# A nanobody against a DUF6572 domain-containing protein

A tryptophan stands out on the helical face of this target, a DUF6572 domain-containing protein from Xanthomonadaceae. Around it lie leucines, an isoleucine and several charged side chains. The binder is a 125-residue nanobody. All structures here are computed, as is every verdict on whether a change helps, harms or preserves binding.

Target: MSEFDLDNKHPIPDLGVIDVNSVKKDAGAELHIVIATPLQADERSLERLIRKIEAYLGYIQSDEYSRQCGTPSASTTRIVVDIHPESDRMAFELLSRSRDWVTDNGATLVVAPLDLTPLQ

Starting nanobody: EVQLQASGGGFVQPGGSLRLSCAASGYTFRTSGMGWFRQAPGKEREFVSAISGKSPSTTYYADSVKGRFTISRDNSKNTVYLQMNSLRAEDTATYYCAPNPLNDGLRSLESYFYWGQGTQVTVSS

Backbone model:
């Protein structure tokens, strides 16, 4: 795969995987994009975010998805972006602007800022 | 992996025509807007034309190309075309295509996040 797809030091380290796939029997899936460190608004970071969403949309249209989750539906398939709350405002704006794109391609986009409350 | 392939450039005399193609490999092409931009050496990349991913589609043109260039798309081939007629020396540039899956800001460079490889258009006597 291209060198662009994998960057272990970036907040979106691997464009080629589904970070977390939580399948609900006969009810679709929650597919998580996990951004555990703050995502900046440089051109490369915004490109990686867009490409990550595209990869998820490609997966939900695959035969593999259909076999695991049954008939896909935008109302039962969620792409959840678990994102570091200190990420740049432009990343959150891009996610907000992406909702129609995700809906038009068979899922619902959910933005879920990570809860960084320390456990102790 | 999503890829964009721009092609169809070449050398042409003033008044001539070229047809550029941008083929996309990706699952969201049918709903994505697509834009053409160009960049001459020493200049910033500038908007040329765009087509929305909606039905019916909406087309956009820079003032400098209106009436001479026509953008179209063929969703069955995942391809967008730019027909360039009445070419002039000032049209000489590298032409780039880019998807706009959000279908917003289609004239604005800042609304495009990644680009295909460019294709060179040279208009010279």

Numbering runs sequentially along each chain, without an antibody scheme. Each round makes replacements in the parent sequence, the best nanobody up to that point.

## Round 1: G to Y at position 26, S to Y at position 111

Q: The binder's G26 in CDR1 has no steady contact, and its S111 in CDR3 only grazes target R97. What do tyrosines do here?

A: The modelled interface improves, and both are carried forward. Y26 packs against target E54, while Y111 lies against target R97 and hydrogen-bonds to it. Binder Y27 and T28 gain hydrogen bonds to E54 as binder Y114 lets go of it, and binder D104 loses its salt bridge to R97. A better-seated CDR1 may explain the gain, though neither replacement is tested alone.

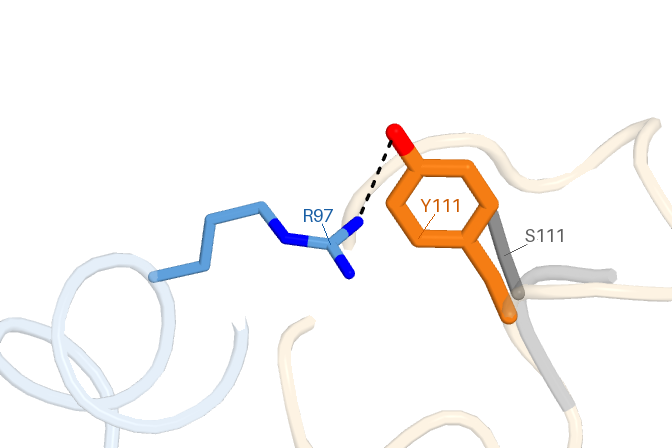
S to Y at position 111 beside target R97, with the old side chain gray, the new one orange and the target blue. Each close-up shows one of several predicted models, with close polar atoms joined by dashes; the text goes by what most predictions agree on, which may be fewer bonds.

## Round 2: Y to N at position 26, P to S at position 101, L to Y at position 102, Y to R at position 114

Q: Binder Y26 touches target E54. In CDR3, P101 rests on target W101, L102 on target R97 and W101, and Y114 on target E47 and R51. What follows from replacing them together?

A: The variant scores far below the parent sequence and is dropped. No reliable pose emerges. Disturbing so much packing probably unseats the binder, but no single replacement can be blamed.

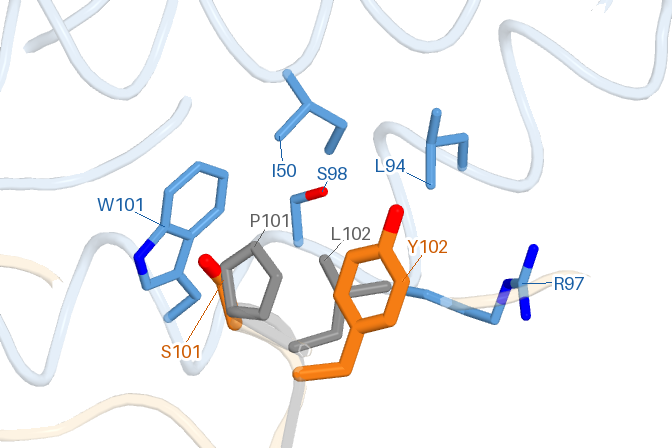
L to Y at position 102 and P to S at position 101, overlaid on the parent's pose near target R97 and W101.

## Round 3: F to V at position 113

Q: Binder F113 in CDR3 sits against target L46, I50 and L94. How does a smaller hydrophobic residue fare?

A: Predicted binding is greatly reduced, so F113 stays. V113 touches target E47 and I50 but reaches neither leucine. Valine seems too short to cover this nonpolar patch, and the returning salt bridge from binder D104 to target R97 does not compensate.

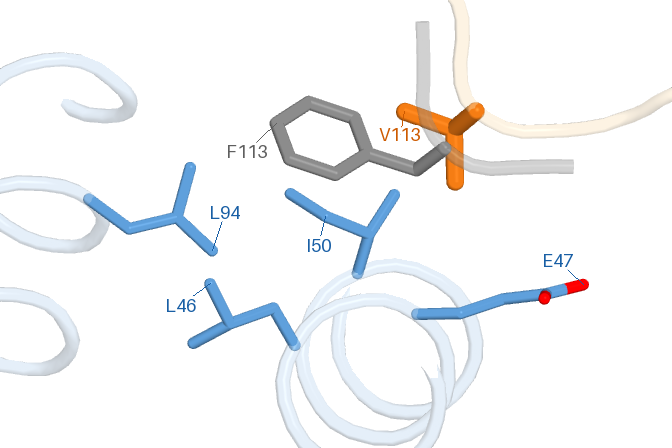
F to V at position 113 with target L46, E47, I50 and L94.

## Round 4: Y to L at position 114

Q: Binder Y114 packs against target E47 and R51. What happens when leucine takes its place?

A: The variant is predicted to bind better and becomes the parent sequence. L114 keeps those contacts and adds target I50, while the backbone of binder V2 hydrogen-bonds to R51. A branched side chain probably nestles more closely between the isoleucine and the carbon stems of the charged residues.

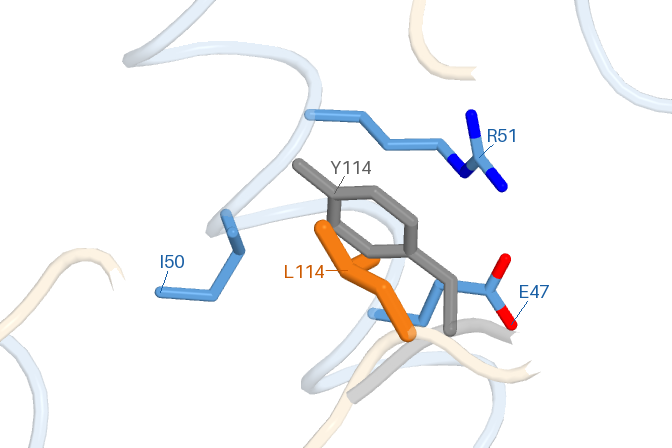
Y to L at position 114 with target E47, I50 and R51.

## Round 5: P to K at position 101

Q: Binder P101 rests on the ring of target W101. What does a long, positive side chain bring?

A: The modelled interface deteriorates, and proline is kept. K101 still touches the tryptophan, reaches target I50 and forms a salt bridge with target E54, although binder V2 loses its bond to target R51. The new contacts alone don't explain the decline. Proline's rigidity may help shape CDR3, or partly burying a charge may cost more than it returns.

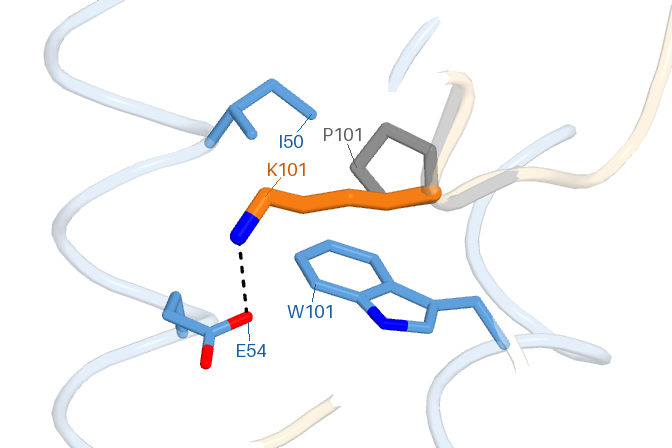
P to K at position 101 with target I50, E54 and W101.

## Round 6: T to Y at position 28

Q: Binder T28 in CDR1 hydrogen-bonds to target E54 and W101, and also packs against target L57 and N105. How does tyrosine compare?

A: It scores far below threonine and is discarded. The model finds no dependable placement for the binder. Although both residues carry a hydroxyl, tyrosine holds it at the end of a bulky ring, which likely crowds this snug spot and breaks its hydrogen bonds.

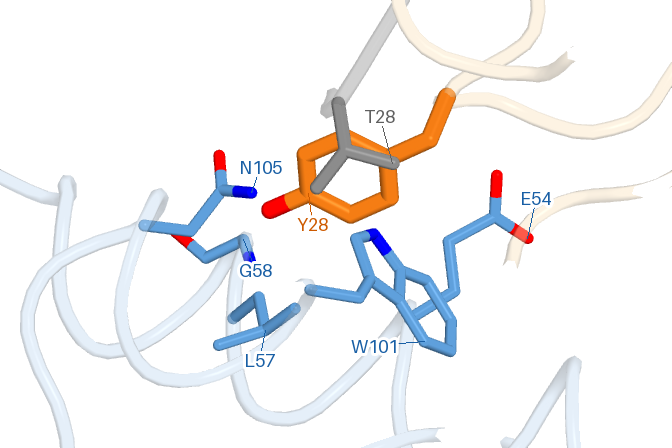
T to Y at position 28 with target E54, L57, G58, W101 and N105.

## Round 7: Y to F at position 27, T to K at position 31

Q: In the binder's CDR1, Y27 lies on target E54 and G58, with a backbone bond to E54, and T31 hydrogen-bonds to target N105. What does this pair of replacements do?

A: Predicted binding is sharply reduced, and neither is kept. F27 preserves the tyrosine's contacts, whereas K31 gives up N105 to pack against target D104 and bond to its backbone. That makes lysine the likelier culprit, though the two are not separated.

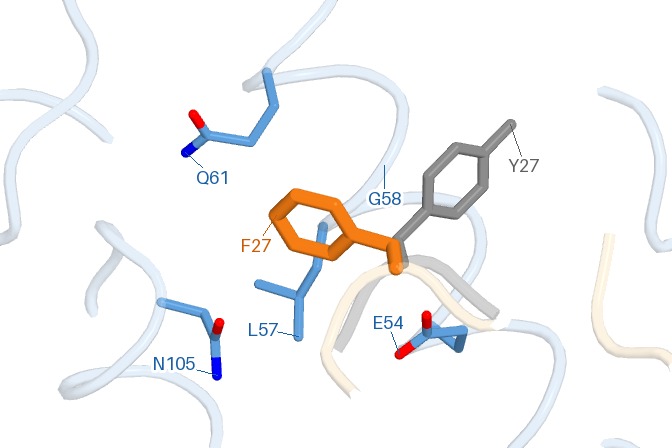
Y to F at position 27 with target E54, L57, G58, Q61 and N105.

## Round 8: L to D at position 102, Y to L at position 111

Q: Binder L102 packs against target L94, R97 and W101, and binder Y111 touches and hydrogen-bonds to R97. What comes of an acid and a leucine here?

A: The variant is predicted to bind far worse and is set aside. Its pose is uncertain. Aspartate could in principle pair with arginine, but shedding its water among nonpolar neighbours is probably costly. Leucine at 111 may also contribute.

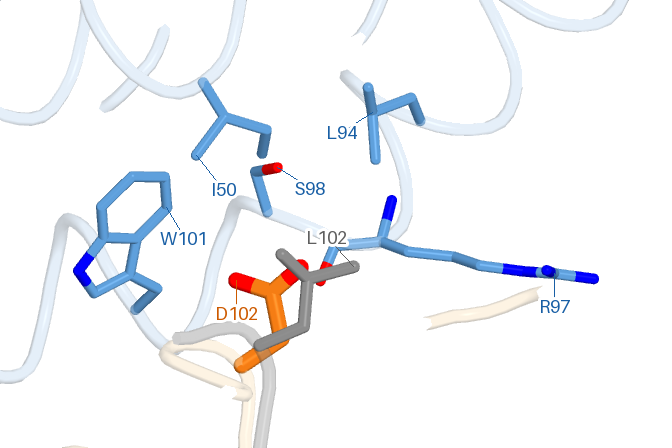
L to D at position 102, overlaid on the parent's pose near target L94, R97 and W101.

## Round 9: L to E at position 102, L to A at position 114

Q: Binder L102 covers target L94, R97 and W101, while binder L114 covers target E47, I50 and R51. How do glutamate and alanine fare?

A: They score far below the leucines, which stay. No trustworthy complex is predicted. Glutamate brings charge to a largely nonpolar spot and alanine removes most of a packing side chain, so either could be responsible.

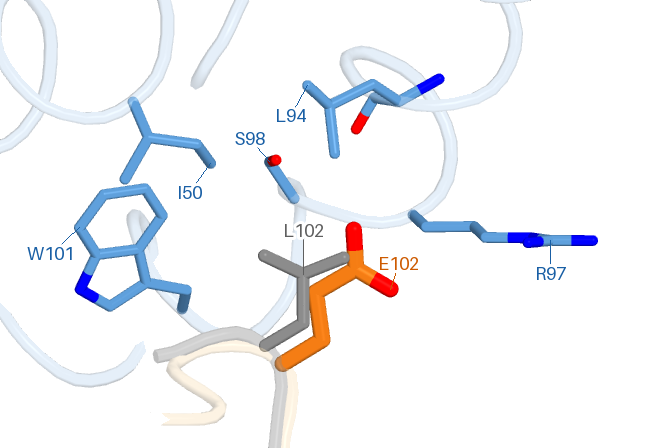
L to E at position 102, overlaid on the parent's pose near target L94, R97 and W101.

## Round 10: T to S at position 31, Y to G at position 111

Q: Binder T31 hydrogen-bonds to target N105, and binder Y111 leans on and bonds to target R97. What is the effect of shrinking both?

A: Predicted binding is essentially unchanged, and the parent sequence stands. S31 keeps the bond to N105, so a small hydroxyl seems sufficient. G111 only brushes R97, suggesting that the tyrosine adds little and that the gain in round 1 owes more to position 26.

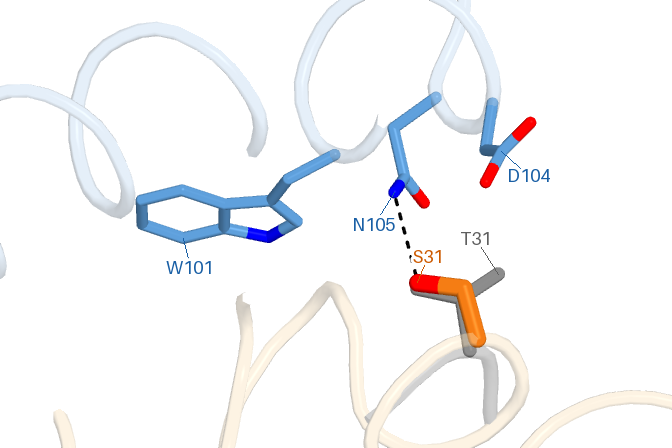
T to S at position 31 with target W101, D104 and N105.

## Round 11: L to D at position 102, L to A at position 114

Q: Binder L102 meets target L94, R97 and W101, and binder L114 meets target E47, I50 and R51. What if the shorter acid accompanies alanine?

A: The modelled interface deteriorates severely, and the pair is dropped. The binder has no convincing pose. Acid length makes no evident difference, which fits lost hydrophobic packing as the underlying problem.

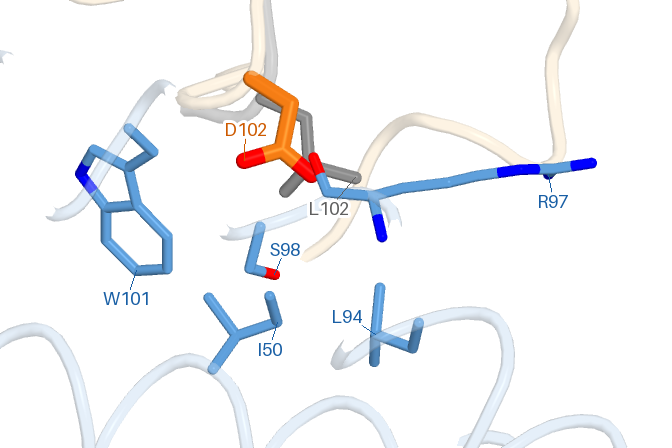
L to D at position 102, superimposed on the parent's pose among target I50, L94, R97, S98 and W101.

## Round 12: T to H at position 28, T to S at position 31, L to E at position 102, Y to L at position 111

Q: Binder T28 bonds to target E54 and W101, and T31 to target N105. Binder L102 packs on target L94, R97 and W101, and Y111 on R97. How does this combination turn out?

A: It scores far below the parent sequence and is not kept. Its placement cannot be predicted with confidence. Since round 10 tolerates changes at 31 and 111, suspicion falls on the bulky histidine and the charged glutamate.

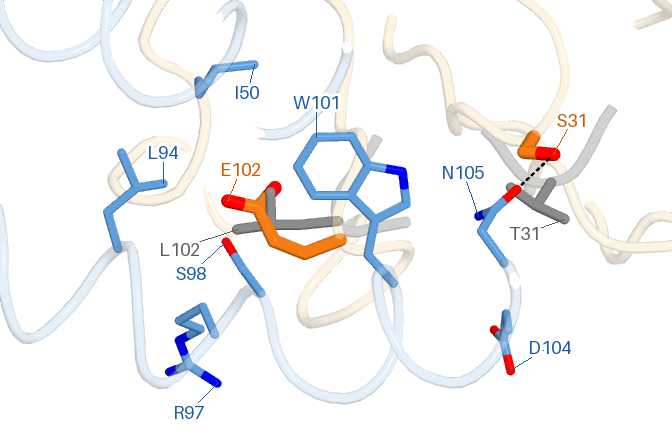
L to E at position 102 and T to S at position 31 near target R97, W101 and N105.

## Round 13: G to A at position 33

Q: Binder G33 in CDR1 makes no lasting contact with the target. Does an added methyl group matter?

A: The variant scores about level with the parent sequence, which is retained. A33 makes no steady contact either, and the loop apparently accommodates it.

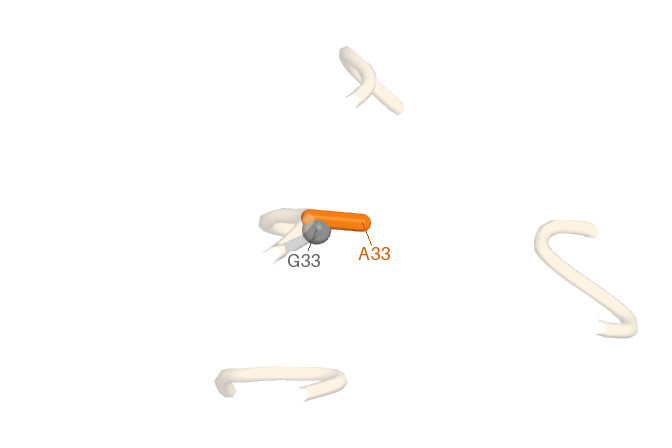
G to A at position 33, with no target residue near enough to draw.

## Round 14: L to R at position 102, Y to E at position 111

Q: Binder L102 and Y111 both touch target R97, and L102 also reaches target L94 and W101. What do opposite charges do here?

A: Predicted binding is much reduced, so both are discarded. E111 forms a salt bridge with R97, but R102 puts a like charge beside it, touching target S98 and losing L94 and W101. Repulsion and lost packing plausibly outweigh the new ion pair.

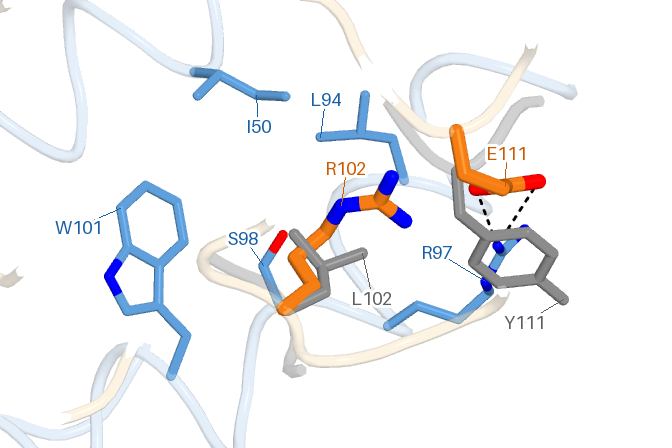
L to R at position 102 and Y to E at position 111 near target L94, R97, S98 and W101.

## Round 15: S to D at position 55, P to G at position 56, T to I at position 58, L to F at position 102

Q: Binder S55, P56 and T58 in CDR2 have no steady target contacts, while L102 packs against target L94, R97 and W101. What results from changing them all?

A: The modelled interface improves, and all four are carried forward. F102 keeps L94 and R97 but trades W101 for target I50, and binder F113 gains target E47. The CDR2 residues still make no steady contact. Fuller coverage of the nonpolar patch by phenylalanine is the likeliest reason, although an indirect CDR2 effect remains possible.

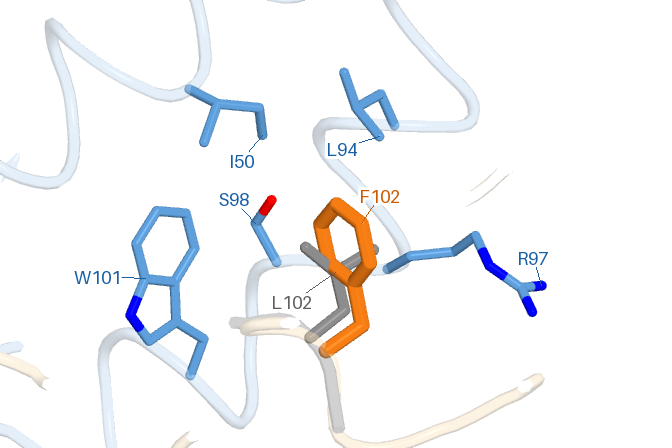
L to F at position 102 with target I50, L94, R97, S98 and W101.

## Round 16: F to L at position 102, Y to S at position 111, F to Y at position 113, L to Y at position 114

Q: Binder F102, F113 and L114 all touch target I50, with F113 also on target L46, E47 and L94. Binder Y111 rests on target R97. How does this reworked CDR3 compare?

A: It is predicted to bind worse, and the parent sequence stays. L102 and Y114 both miss I50, and S111 has no steady contact. Y113 loses E47 but hydrogen-bonds to R97. Thinner packing around I50 would fit rounds 4 and 15, though no replacement is isolated here.

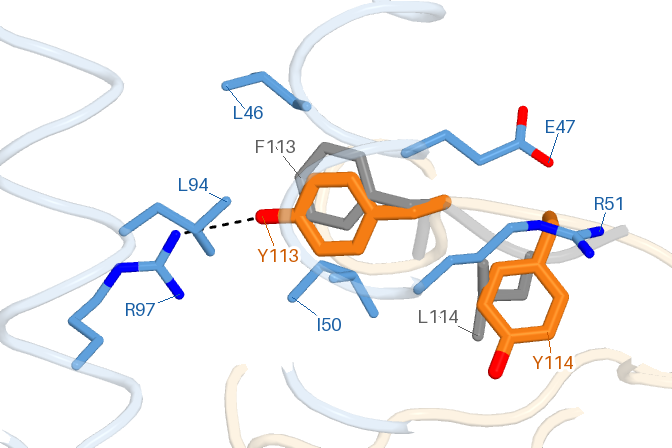
F to Y at position 113 and L to Y at position 114 with target L46, E47, I50, R51, L94 and R97.

## The resulting design

The best design comes from round 15 and includes the replacements from rounds 1 and 4. It scores far above the starting nanobody, with a confidently predicted interface.

Final nanobody: EVQLQASGGGFVQPGGSLRLSCAASYYTFRTSGMGWFRQAPGKEREFVSAISGKDGSITYYADSVKGRFTISRDNSKNTVYLQMNSLRAEDTATYYCAPNPFNDGLRSLEYYFLWGQGTQVTVSS

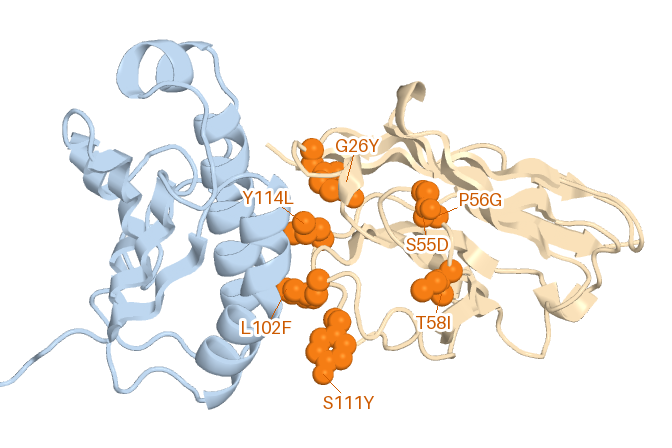
The whole complex, with the target pale blue, the binder pale orange and side chains that differ from the start as orange spheres.

## What this target wants from a binder

The predictions favor hydrophobic CDR3 side chains over target L46, I50 and L94: phenylalanine at binder position 113, leucine at 114 and probably phenylalanine at 102. They also favor proline at binder position 101, against target W101.

In CDR1, they favor threonine at 28, bonding to target E54 and W101, and a small hydroxyl residue at 31 for target N105. Tyrosines at 26 and 27 pack against E54. Binder position 111 appears forgiving, and 33 accepts alanine.

At the edges of the final model, binder K54 pairs with target D104 and binder D104 with target R97, though neither pairing is tested directly. The predictions argue against bulk at 28, a small side chain at 113 and probably charge at 102. Wherever a variant gains a salt bridge while giving up a favored nonpolar residue at 101, 102 or 113, predicted binding is reduced.